# Designing a nanobody against a ribonuclease P protein

The target is the protein component of ribonuclease P, the enzyme that trims precursor tRNAs, from a Planctomycetota bacterium. Its binding site spreads across exposed strands and the adjoining helices and loops, with hydrophobic side chains bordered by lysines and arginines.

Target sequence: MHEYVADNKLRKEEKLLTRAQFDVVFKGGRSAGNKRLVVHCIENQLGHPRLGLVVSTRFGNAVERNRFKRRIREVFRTHKSDIGSHDVVVLPSKRPESRTSTFDELGESLMKLIQKLASSDVQPT

Starting nanobody (VHH): DVQLQESGGGLVQAGGSLRLSCAASGSDYSFAEMGWWRQAPGKEREFVARIVTDGYTYLADSVKGRFTISIDSAENTLALQMNRLKPEDTAVYYCFAIGDGQYWGQGTQVTVSS

Predicted complex (target, then binder):
């Protein structure tokens, strides 16, 4: 097993790529949303996070969808240690704030949702 | 604000069918996701089915082929058609929705007898 070292790159092993990988998150994971994002999250056993993105054509045109994806990938790349060993699927909210928020607002929104979902998995009493 | 109301639960013999409905009321909004979870006595709440944006549907393996999830956009209601019911499907079924927050209904009891 290769030791995982967090950096600011989005590597292939840090992406959810297959239908089966997405299905695991959607079927077994927990989810939460706010006015900007919907996040699905499940613990993995890889020692590093993975990101999946679902952005439908109803969200916007190709330029708008790619802008959303780039911004979420940027937040993910720079917060990997805070996310930890979780598979995370992110969708835009249907509210206008998913398109109109600043990068910082979007990033704070994403990390708050992830923290909420990851806490439930990690701290039994 | 937003309220989800389940209906259609009840007692049914094994092999039978039930159709659950979930109506959303309250503020004008649109959900990115709606679905169903269930909780049997003494067990944790488990995923049953969901519809995600653009109408992609996901069903738990234990109900695949027997349950169908749908949205009636004309009535803004979520439905769960449950066929070939088994005693292990006995649970309280909860509607959930995700939009600008996460919302749950109060649940409807489904009991499947032998």
């Amino acid at each position: 097993m290769h030791e995982y070292v967090a950096d600011n790159k989005l590597r292939k092993e840090e992406k959810l790529l297959t239908r089966a990988q997405f299905d695991v998150v959607f079927k077994g994971g927990r989810s939460a949303g706010n006015k900007r994002l919907v996040v699905h999250c499940i613990e993995n056993q890889l020692g590093h996070p993975r990101l999946g993105l679902v952005v439908s054509t109803r969200f916007g045109n190709a330029v708008e969808r790619n802008r959303f994806k780039r911004r979420i990938r940027e937040v993910f790349r720079t917060h990997k240690s805070d996310i930890g060993s979780h598979d995370v699927v992110v969708l835009p909210s249907k509210r206008p704030e998913s398109r109109t928020s600043t990068f910082d607002e979007l990033g704070e929104s994403l990390m708050k949702l992830i923290q909420k979902l990851a806490s439930s998995d990690v701290q039994p009493t | 604000d937003v309220q989800l109301q389940e209906s259609g639960g009840g007692l049914v013999q094994a092999g039978g069918s039930l159709r659950l409905s979930c109506a959303a009321s309250g503020s004008d909004y649109s959900f990115a996701e709606m679905g169903w979870w269930r909780q049997a006595p003494g067990k944790e709440r488990e995923f049953v089915a969901r519809i995600v944006t653009d109408g992609y549907t996901y069903l738990a393996d234990s109900v695949k082929g027997r349950f169908t999830i749908s949205i009636d956009s004309a009535e803004n209601t979520l439905a769960l058609q449950m066929n070939r019911l088994k005693p292990e499907d006995t649970a309280v079924y909860y509607c959930f929705a995700i939009g600008d927050g996460q919302y749950w209904g109060q649940g409807t009891q489904v009991t499947v007898s032998s």

All structures here are computed models, and the binding outcomes are predicted from them rather than measured. Numbering runs sequentially along each chain, not by an antibody scheme.

At the start, the binder's CDR1 reaches target His40 and Lys94, CDR2 covers target Phe26, and CDR3 lies against target Ser31 and Val38. Each round makes substitutions in the working design, the best binder so far, and is judged against it.

## Round 1

Phe31Pro and Glu33Ser alter CDR1, where the Phe31 backbone hydrogen-bonds to target Lys94 and Glu33 to target His40. If both are introduced, the predicted verdict for binding is a large improvement.

The new residues only graze those partners, but binder Ser30 now bonds to target Lys94, and binder Ala32 settles on target Val38. Smaller side chains may let the loop seat better, though neither substitution can be credited alone. Both enter the working design.

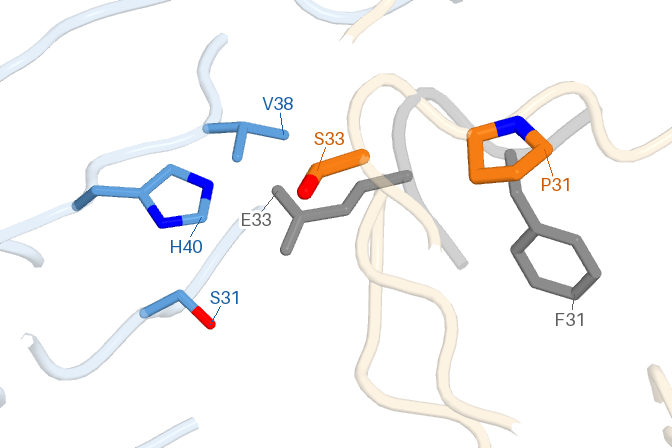
Glu33Ser and Phe31Pro, with old side chains in gray, new ones in orange, and target Ser31, Val38 and His40 in blue. Each close-up shows one of several predicted models, with close polar atoms joined by dashes; only those that persist from model to model count as bonds in the text.

## Round 2

Pro31Phe and Ser33Val revisit those lightly contacting positions, while Gln102Glu replaces a CDR3 residue bonded to the backbone of target Ser31. The variant is predicted to bind far worse.

The binder shifts, its Phe31 and Glu102 find no steady partner, and its Ser30 loses the bond to target Lys94. Renewed bulk in CDR1 may be responsible. The working design stands.

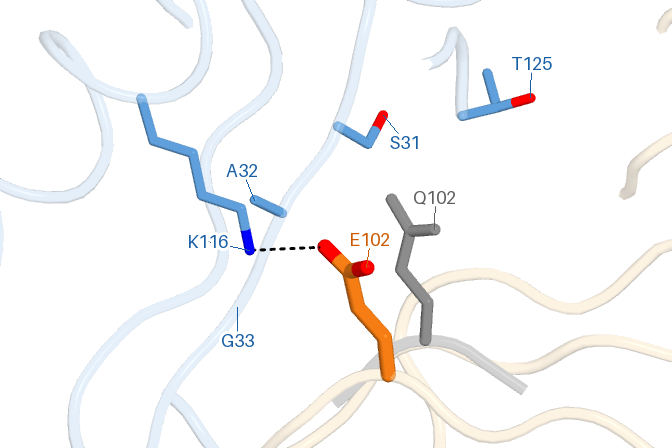
Gln102Glu near target Ser31, Ala32, Gly33 and Lys116.

## Round 3

Arg50Gln, Tyr58Phe and Leu59Phe all fall in CDR2. Arg50 lies against target Phe26 and His40 and hydrogen-bonds to the target backbone at Phe26 and Thr125. Tyr58 rests on target Arg19, Asp23 and Phe26, and the Leu59 backbone bonds to target Lys27. Introducing the three is expected to lower binding sharply.

No reliable bound arrangement emerges, and the set is dropped. Glutamine lacks arginine's reach and charge, one plausible cause among several.

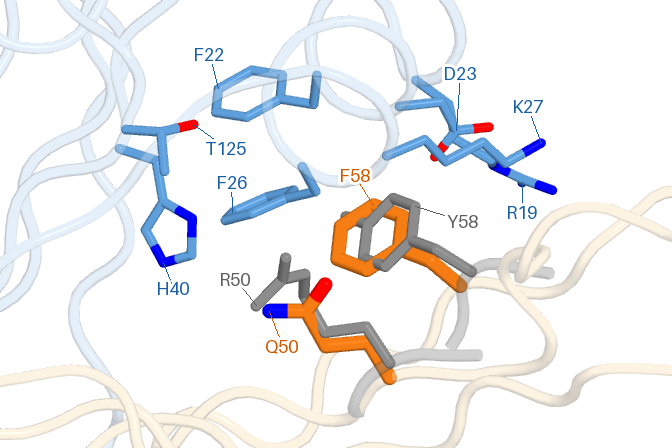
Tyr58Phe and Arg50Gln beside target Arg19, Asp23, Phe26 and His40.

## Round 4

Ser30Glu, Arg50Thr and Gly99Leu span all three CDRs. Ser30 bonds to target Lys94, Arg50 holds target Phe26, and Gly99 skims target Gly33, Asn34, Leu37 and Val38. The computed verdict is severe impairment.

Glu30 forms a salt bridge with target Lys94 and Leu99 a backbone bond with target Gly33, but Thr50 has no lasting contact. These gains apparently cannot replace the arginine's network, and nothing is kept.

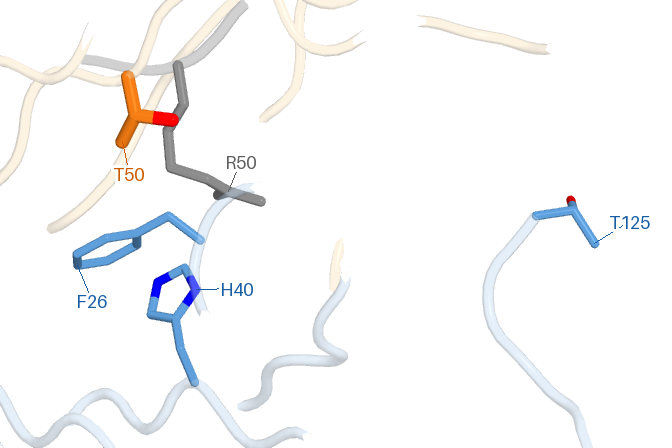
Arg50Thr with target Phe26, His40 and Thr125.

## Round 5

Thr53Leu changes a CDR2 residue leaning on target Lys94, and Gln102Glu changes the partner of target Ser31. This variant is modelled as binding worse.

Leu53 meets target Val54, Ser56 and Leu91, and Glu102 pairs with target Lys116. Elsewhere, binder Asp54 gains salt bridges while binder Ser30, Ala32 and Arg45 lose contacts. The contacts do not readily explain the decline, and the pair is set aside.

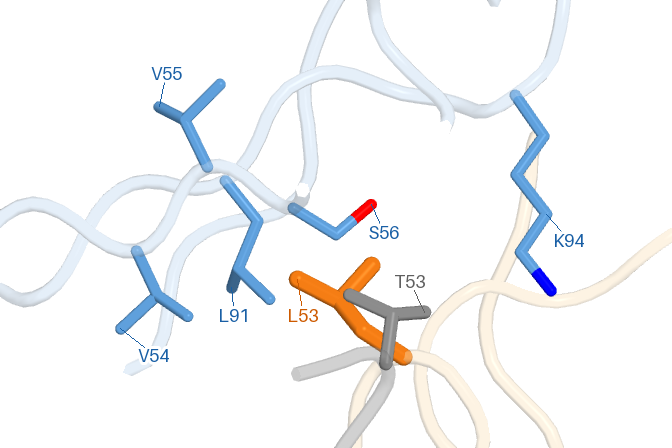
Thr53Leu among target Val54, Ser56, Leu91 and Lys94.

## Round 6

Ser30Asn and Arg50Asn put amides where the binder bonds to target Lys94 and to the target backbone at Phe26 and Thr125. Introducing them is predicted to weaken binding greatly.

The binder cannot be placed with confidence. Asparagine is probably too short to bridge what Arg50 bridges, so the working design stays.

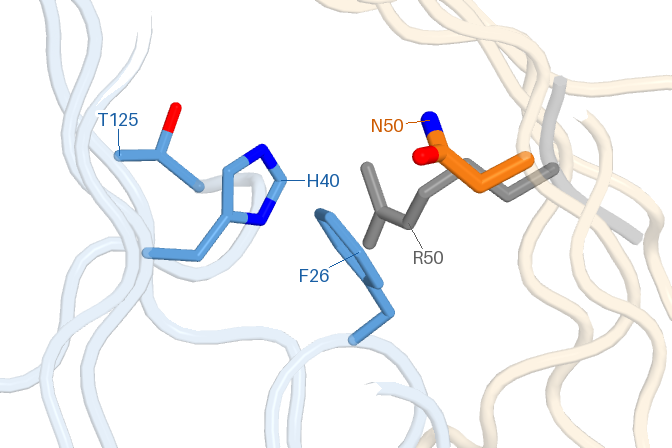
Arg50Asn facing target Phe26, His40 and Thr125.

## Round 7

Ser30Tyr and Gly99Leu enlarge two small residues, one bonded to target Lys94 and the other close to target Gly33 and Asn34. With both in place, the expected verdict is a large impairment.

Tyr30 touches target Lys94 without the hydrogen bond, and Leu99 adds little. Binder Tyr56 gains contact with target Phe26 as Arg50 stops packing there, suggesting that the added bulk disturbs distant contacts. Neither is retained.

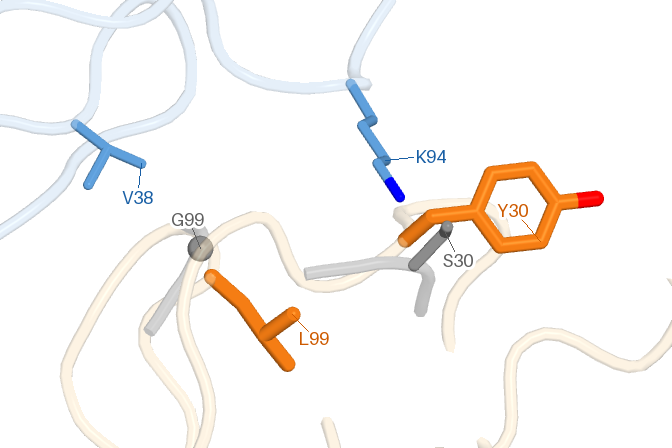
Gly99Leu and Ser30Tyr with target Val38 and Lys94.

## Round 8

Leu59Phe alters the residue whose backbone bonds to target Lys27, and Phe96Leu alters a CDR3 residue resting on target Thr125. The variant is predicted to bind better.

Leu96 keeps its contact, while Phe59 only brushes target Lys27. Binder Gly99 gains a backbone bond with target Asn34, and binder Pro31 gains one with target Lys94. A smaller residue at 96 may help CDR3 settle, although the two changes are not separated. Both join the working design.

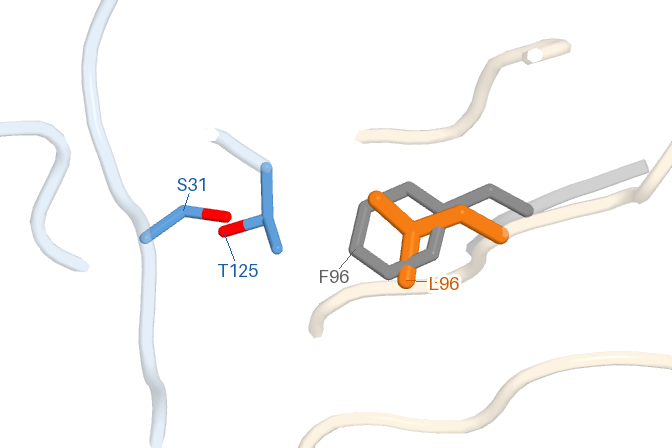
Phe96Leu next to target Ser31 and Thr125.

## Round 9

Thr53Leu and Gln102Glu return, now with Gly55Glu. Thr53 leans on target Lys94, Gln102 bonds to target Ser31 and Thr125, and Gly55 has no steady partner. Introducing the three is expected to raise binding.

Leu53 covers target Val54, Val55 and Ser56, a largely hydrophobic stretch suited to leucine, while Glu55 hardly reaches the target. Binder Asp54 and Glu102 form salt bridges with target Lys94 and Lys116, respectively. The contrast with round 5 could reflect Glu55's charge near a basic surface, or the substitutions from round 8. All three are carried forward.

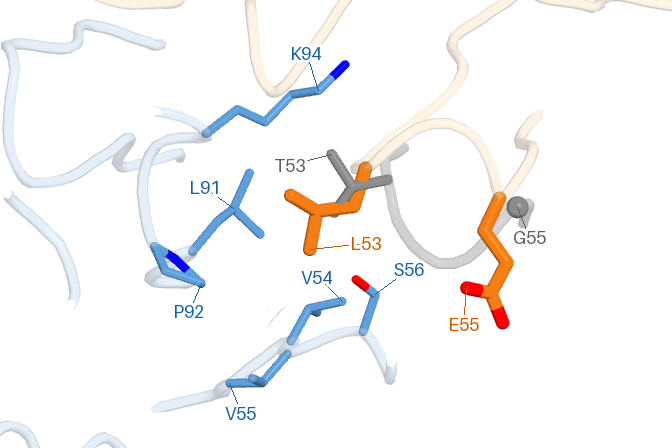
Thr53Leu and Gly55Glu along target Val54, Val55 and Ser56.

## Round 10

Ala32Gly, Val52Leu and Ile98Tyr resize three nonpolar residues. Binder Ala32 touches target Val38, Val52 touches target Phe26 and Leu91, and Ile98 covers target Ser31, Ala32 and Val38. If they are introduced, the predicted verdict is severe impairment.

No convincing complex forms, and the set is discarded. Packing against the target's strands may demand closely matched shapes.

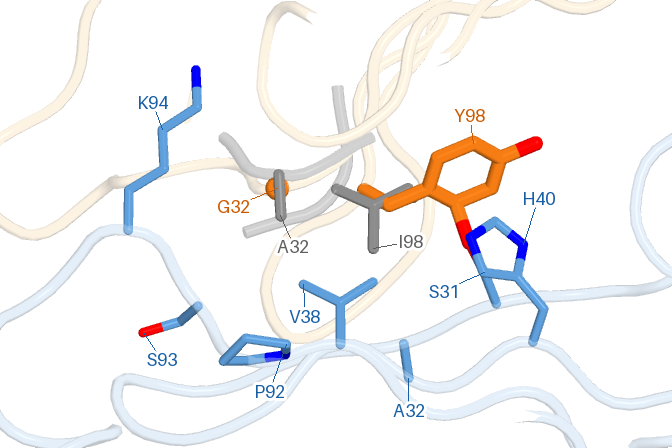
Ile98Tyr and Ala32Gly around target Ser31, Ala32 and Val38.

## Round 11

Ser30Val, Asp54Gly and Leu96Phe come together. Ser30 grazes target Lys94, Asp54 pairs with that lysine, and Leu96 contacts target Thr125. The variant is computed to bind worse.

Val30 remains peripheral, Gly54 loses the salt bridge, and Phe96 scarcely meets target Thr125. The missing charge and the returning ring could each contribute. The working design is unchanged.

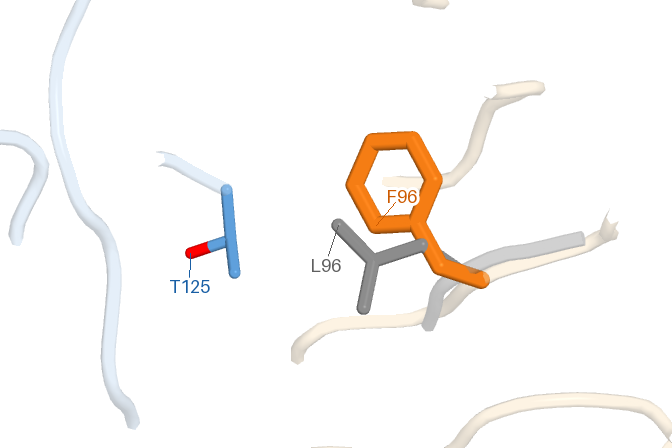
Leu96Phe beside target Thr125.

## Round 12

Ser33Arg replaces a serine now hydrogen-bonded to target His40, and Gly101Ser replaces a glycine sharing a backbone bond with target Gly33. Introducing both is predicted to lower binding steeply.

Arg33 reaches instead to target Gly29, Arg30 and Ser31, the binder moves, and Ser101 loses contact. Arginine seems too long for the space beside target His40. Neither is adopted.

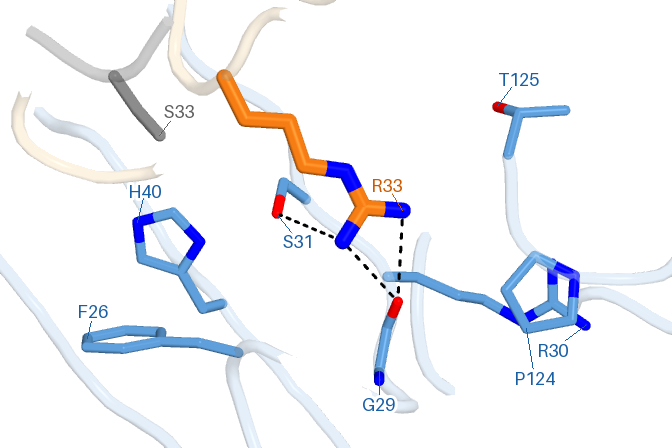
Ser33Arg with target Gly29, Arg30, Ser31 and His40.

## Round 13

Leu53Gln, Asp54Thr and Ile98Lys change the leucine on target Val54, the aspartate paired with target Lys94, and the isoleucine over target Val38. The modelled verdict is a large impairment.

In a shifted complex, Gln53 meets target Leu91, Lys98 turns to target Thr125, and Thr54 has no stable partner. Making hydrophobic contacts polar while removing a salt bridge probably explains the loss. The set is rejected.

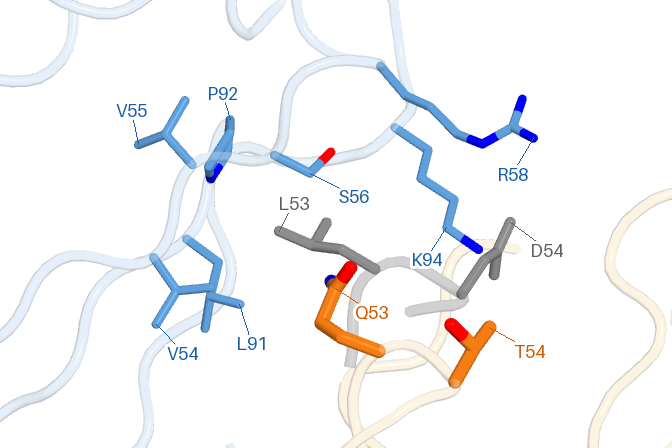
Leu53Gln and Asp54Thr near target Val54, Leu91 and Lys94.

## Round 14

Ser33Asn, Tyr58Asn and Ile98Val affect the bond to target His40, the ring lying along target Arg19, Asp23 and Phe26, and the cover over target Val38. This variant is expected to bind far worse.

Its placement is too uncertain to assign contacts. Losing packing surface at binder positions 58 and 98 is a reasonable suspect. None is kept.

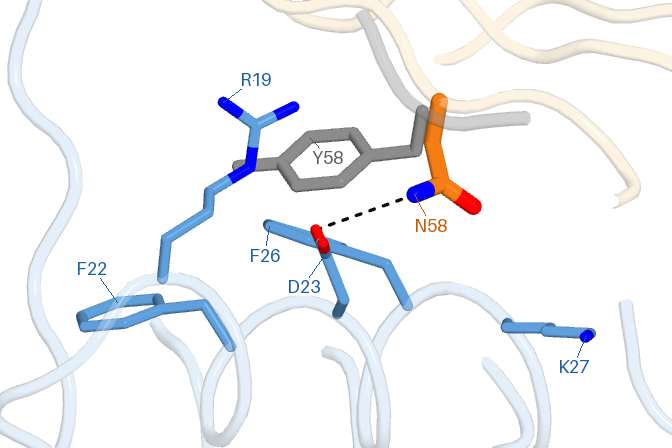
Tyr58Asn against target Arg19, Phe22, Asp23 and Phe26.

## Round 15

Tyr56Phe removes a hydroxyl from the CDR2 ring on target Val54, and Gly99Tyr adds a ring where the backbone bonds to target Asn34. Introducing them is computed to reduce binding greatly.

Phe56 preserves its contact, but Tyr99 loses the backbone bond, and binder Trp37, Arg50 and Leu96 all release target Thr125. Crowding at 99 seems the likelier cause, consistent with rounds 4 and 7. The working design stands.

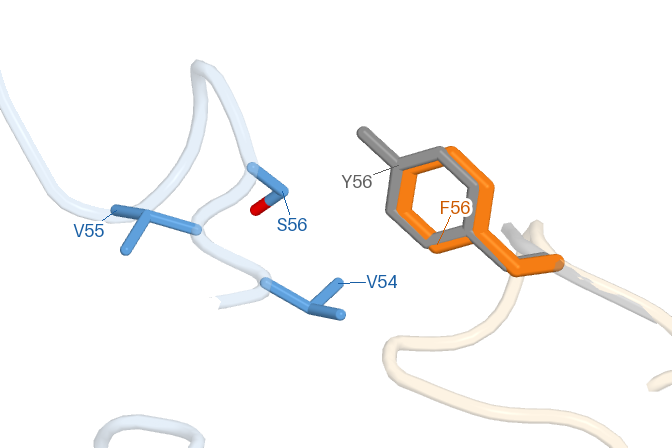
Tyr56Phe by target Val54, Val55 and Ser56.

## Round 16

Glu55Asn neutralizes a residue just touching target Ser56, and Gly101Ser again changes the backbone partner of target Gly33. If both are made, the predicted verdict is impairment.

Asn55 has no steady contact, and binder Ser101 and Glu102 both lose their bonds to target Gly33. Glycine may permit a close approach that serine hinders, though the lost charge could also matter. Both are dropped.

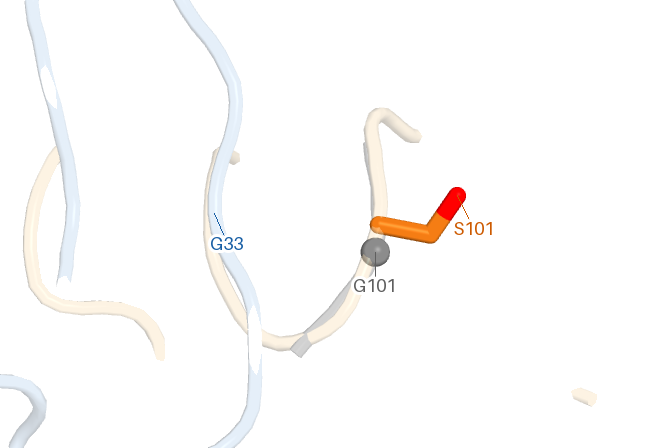
Gly101Ser opposite target Gly33.

## Round 17

Ser30Glu changes a residue at the edge of target Lys94. Glu102Thr replaces one that contacts target Ala32, bonds to target Gly33 and pairs with target Lys116. The variant is predicted to bind about as well.

Glu30 lies against target Lys94 and binder Pro31 regains its backbone bond there, while Thr102 keeps only glancing contacts. Either the gains offset the losses or the Glu102 salt bridge contributes little. The working design stays as it is.

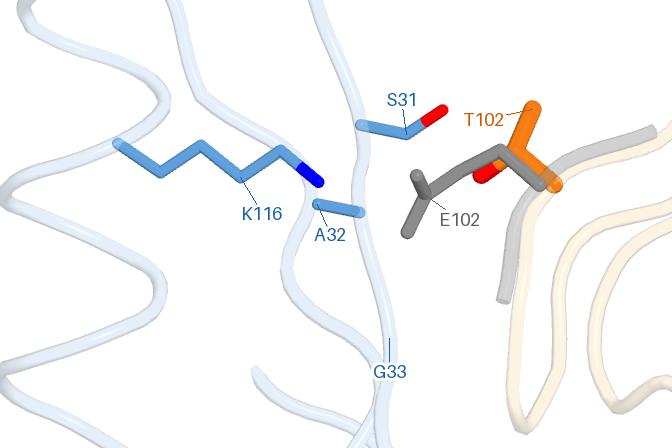
Glu102Thr with target Ser31, Ala32, Gly33 and Lys116.

## Round 18

Ser33Asp and Asp54Ser exchange residue types between the partners of target His40 and Lys94. Introducing the pair is expected to lower binding sharply.

Asp33 still bonds to target His40, but binder Arg50 no longer packs there and binder Ala32 leaves target Val38. Ser54 offers target Lys94 a hydrogen bond in place of the salt bridge. A carboxylate at 33 may unsettle its neighbours, as the original glutamate perhaps does. Neither is retained.

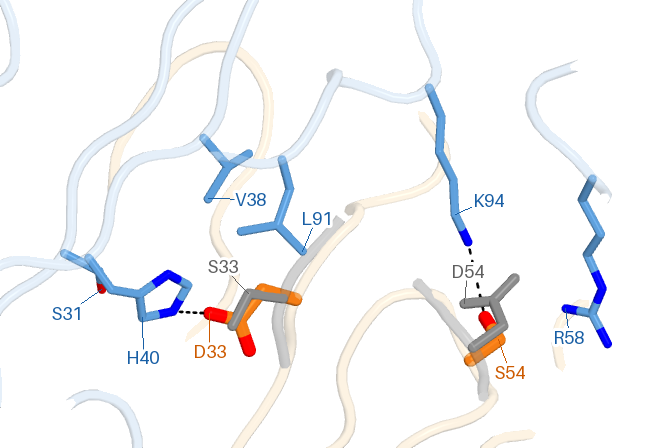
Ser33Asp and Asp54Ser among target Val38, His40 and Lys94.

## Round 19

Arg50Ser and Tyr58Trp shrink one and enlarge the other of two residues resting on target Phe26. The computed verdict is impairment.

Trp58 keeps the tyrosine's partners and adds target Phe22, but Ser50 makes no steady contact, and binder Trp37 and Leu96 lose target Thr125. The decline is milder than in other rounds replacing Arg50, so the larger ring may partly compensate. The pair is not adopted.

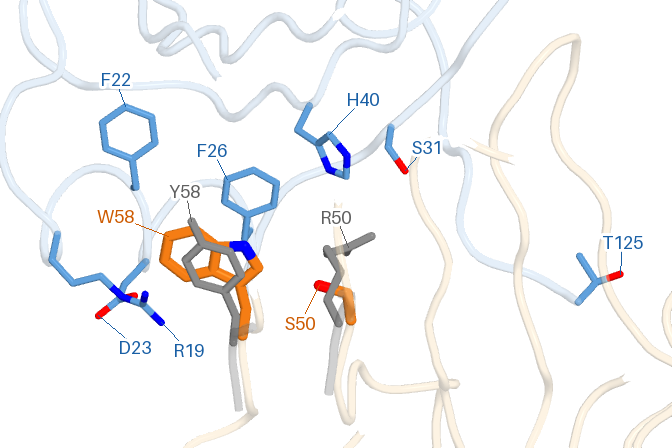
Tyr58Trp and Arg50Ser with target Phe22, Phe26, His40 and Thr125.

## The final design and what the target wants

The best design overall comes from round 9 and is predicted to bind far better than the starting nanobody, with a confidently modelled interface. It carries Phe31Pro, Glu33Ser, Thr53Leu, Gly55Glu, Leu59Phe, Phe96Leu and Gln102Glu.

Final sequence: DVQLQESGGGLVQAGGSLRLSCAASGSDYSPASMGWWRQAPGKEREFVARIVLDEYTYFADSVKGRFTISIDSAENTLALQMNRLKPEDTAVYYCLAIGDGEYWGQGTQVTVSS

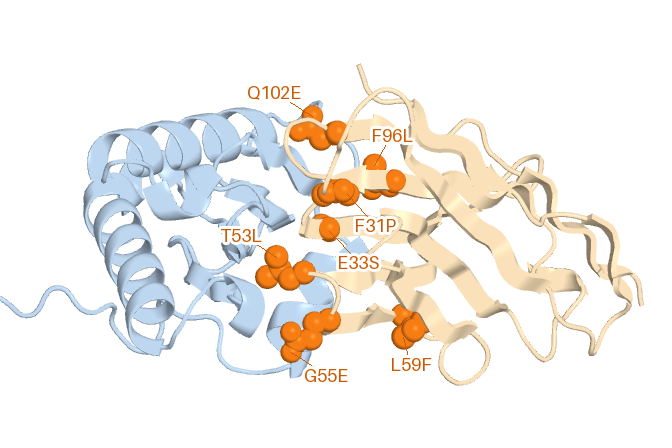
The final complex, with the target in pale blue, the binder in pale orange, and side chains that differ from the start as orange spheres.

Because the substitutions come in groups, preferences at single positions remain inferences. The predictions favor an interface built around target Phe26, with binder Arg50 supplying long-reaching hydrogen bonds and an aromatic residue at 58 lying along the target helix. They also favor aliphatic side chains at binder positions 52, 53 and 98, covering target Leu91, Val54 and Val38, and leucine at 96 beside target Thr125.

Where the binder approaches closely, small residues fare best: Pro31, Ala32 and Ser33 in its CDR1, and Gly99 and Gly101 in its CDR3, which bond backbone to backbone with the target. Acidic residues suit the basic rim, notably binder Asp54 opposite target Lys94 and framework Asp61 opposite target Lys27, whereas binder Glu102 appears replaceable, at least alongside Ser30Glu.

In the binder, the predictions argue against shortening Arg50, enlarging either of those glycines, putting bulk or charge at 33, or making the hydrophobic contacts polar. A new contact is worth having only if the rest of the interface does not lose more in return.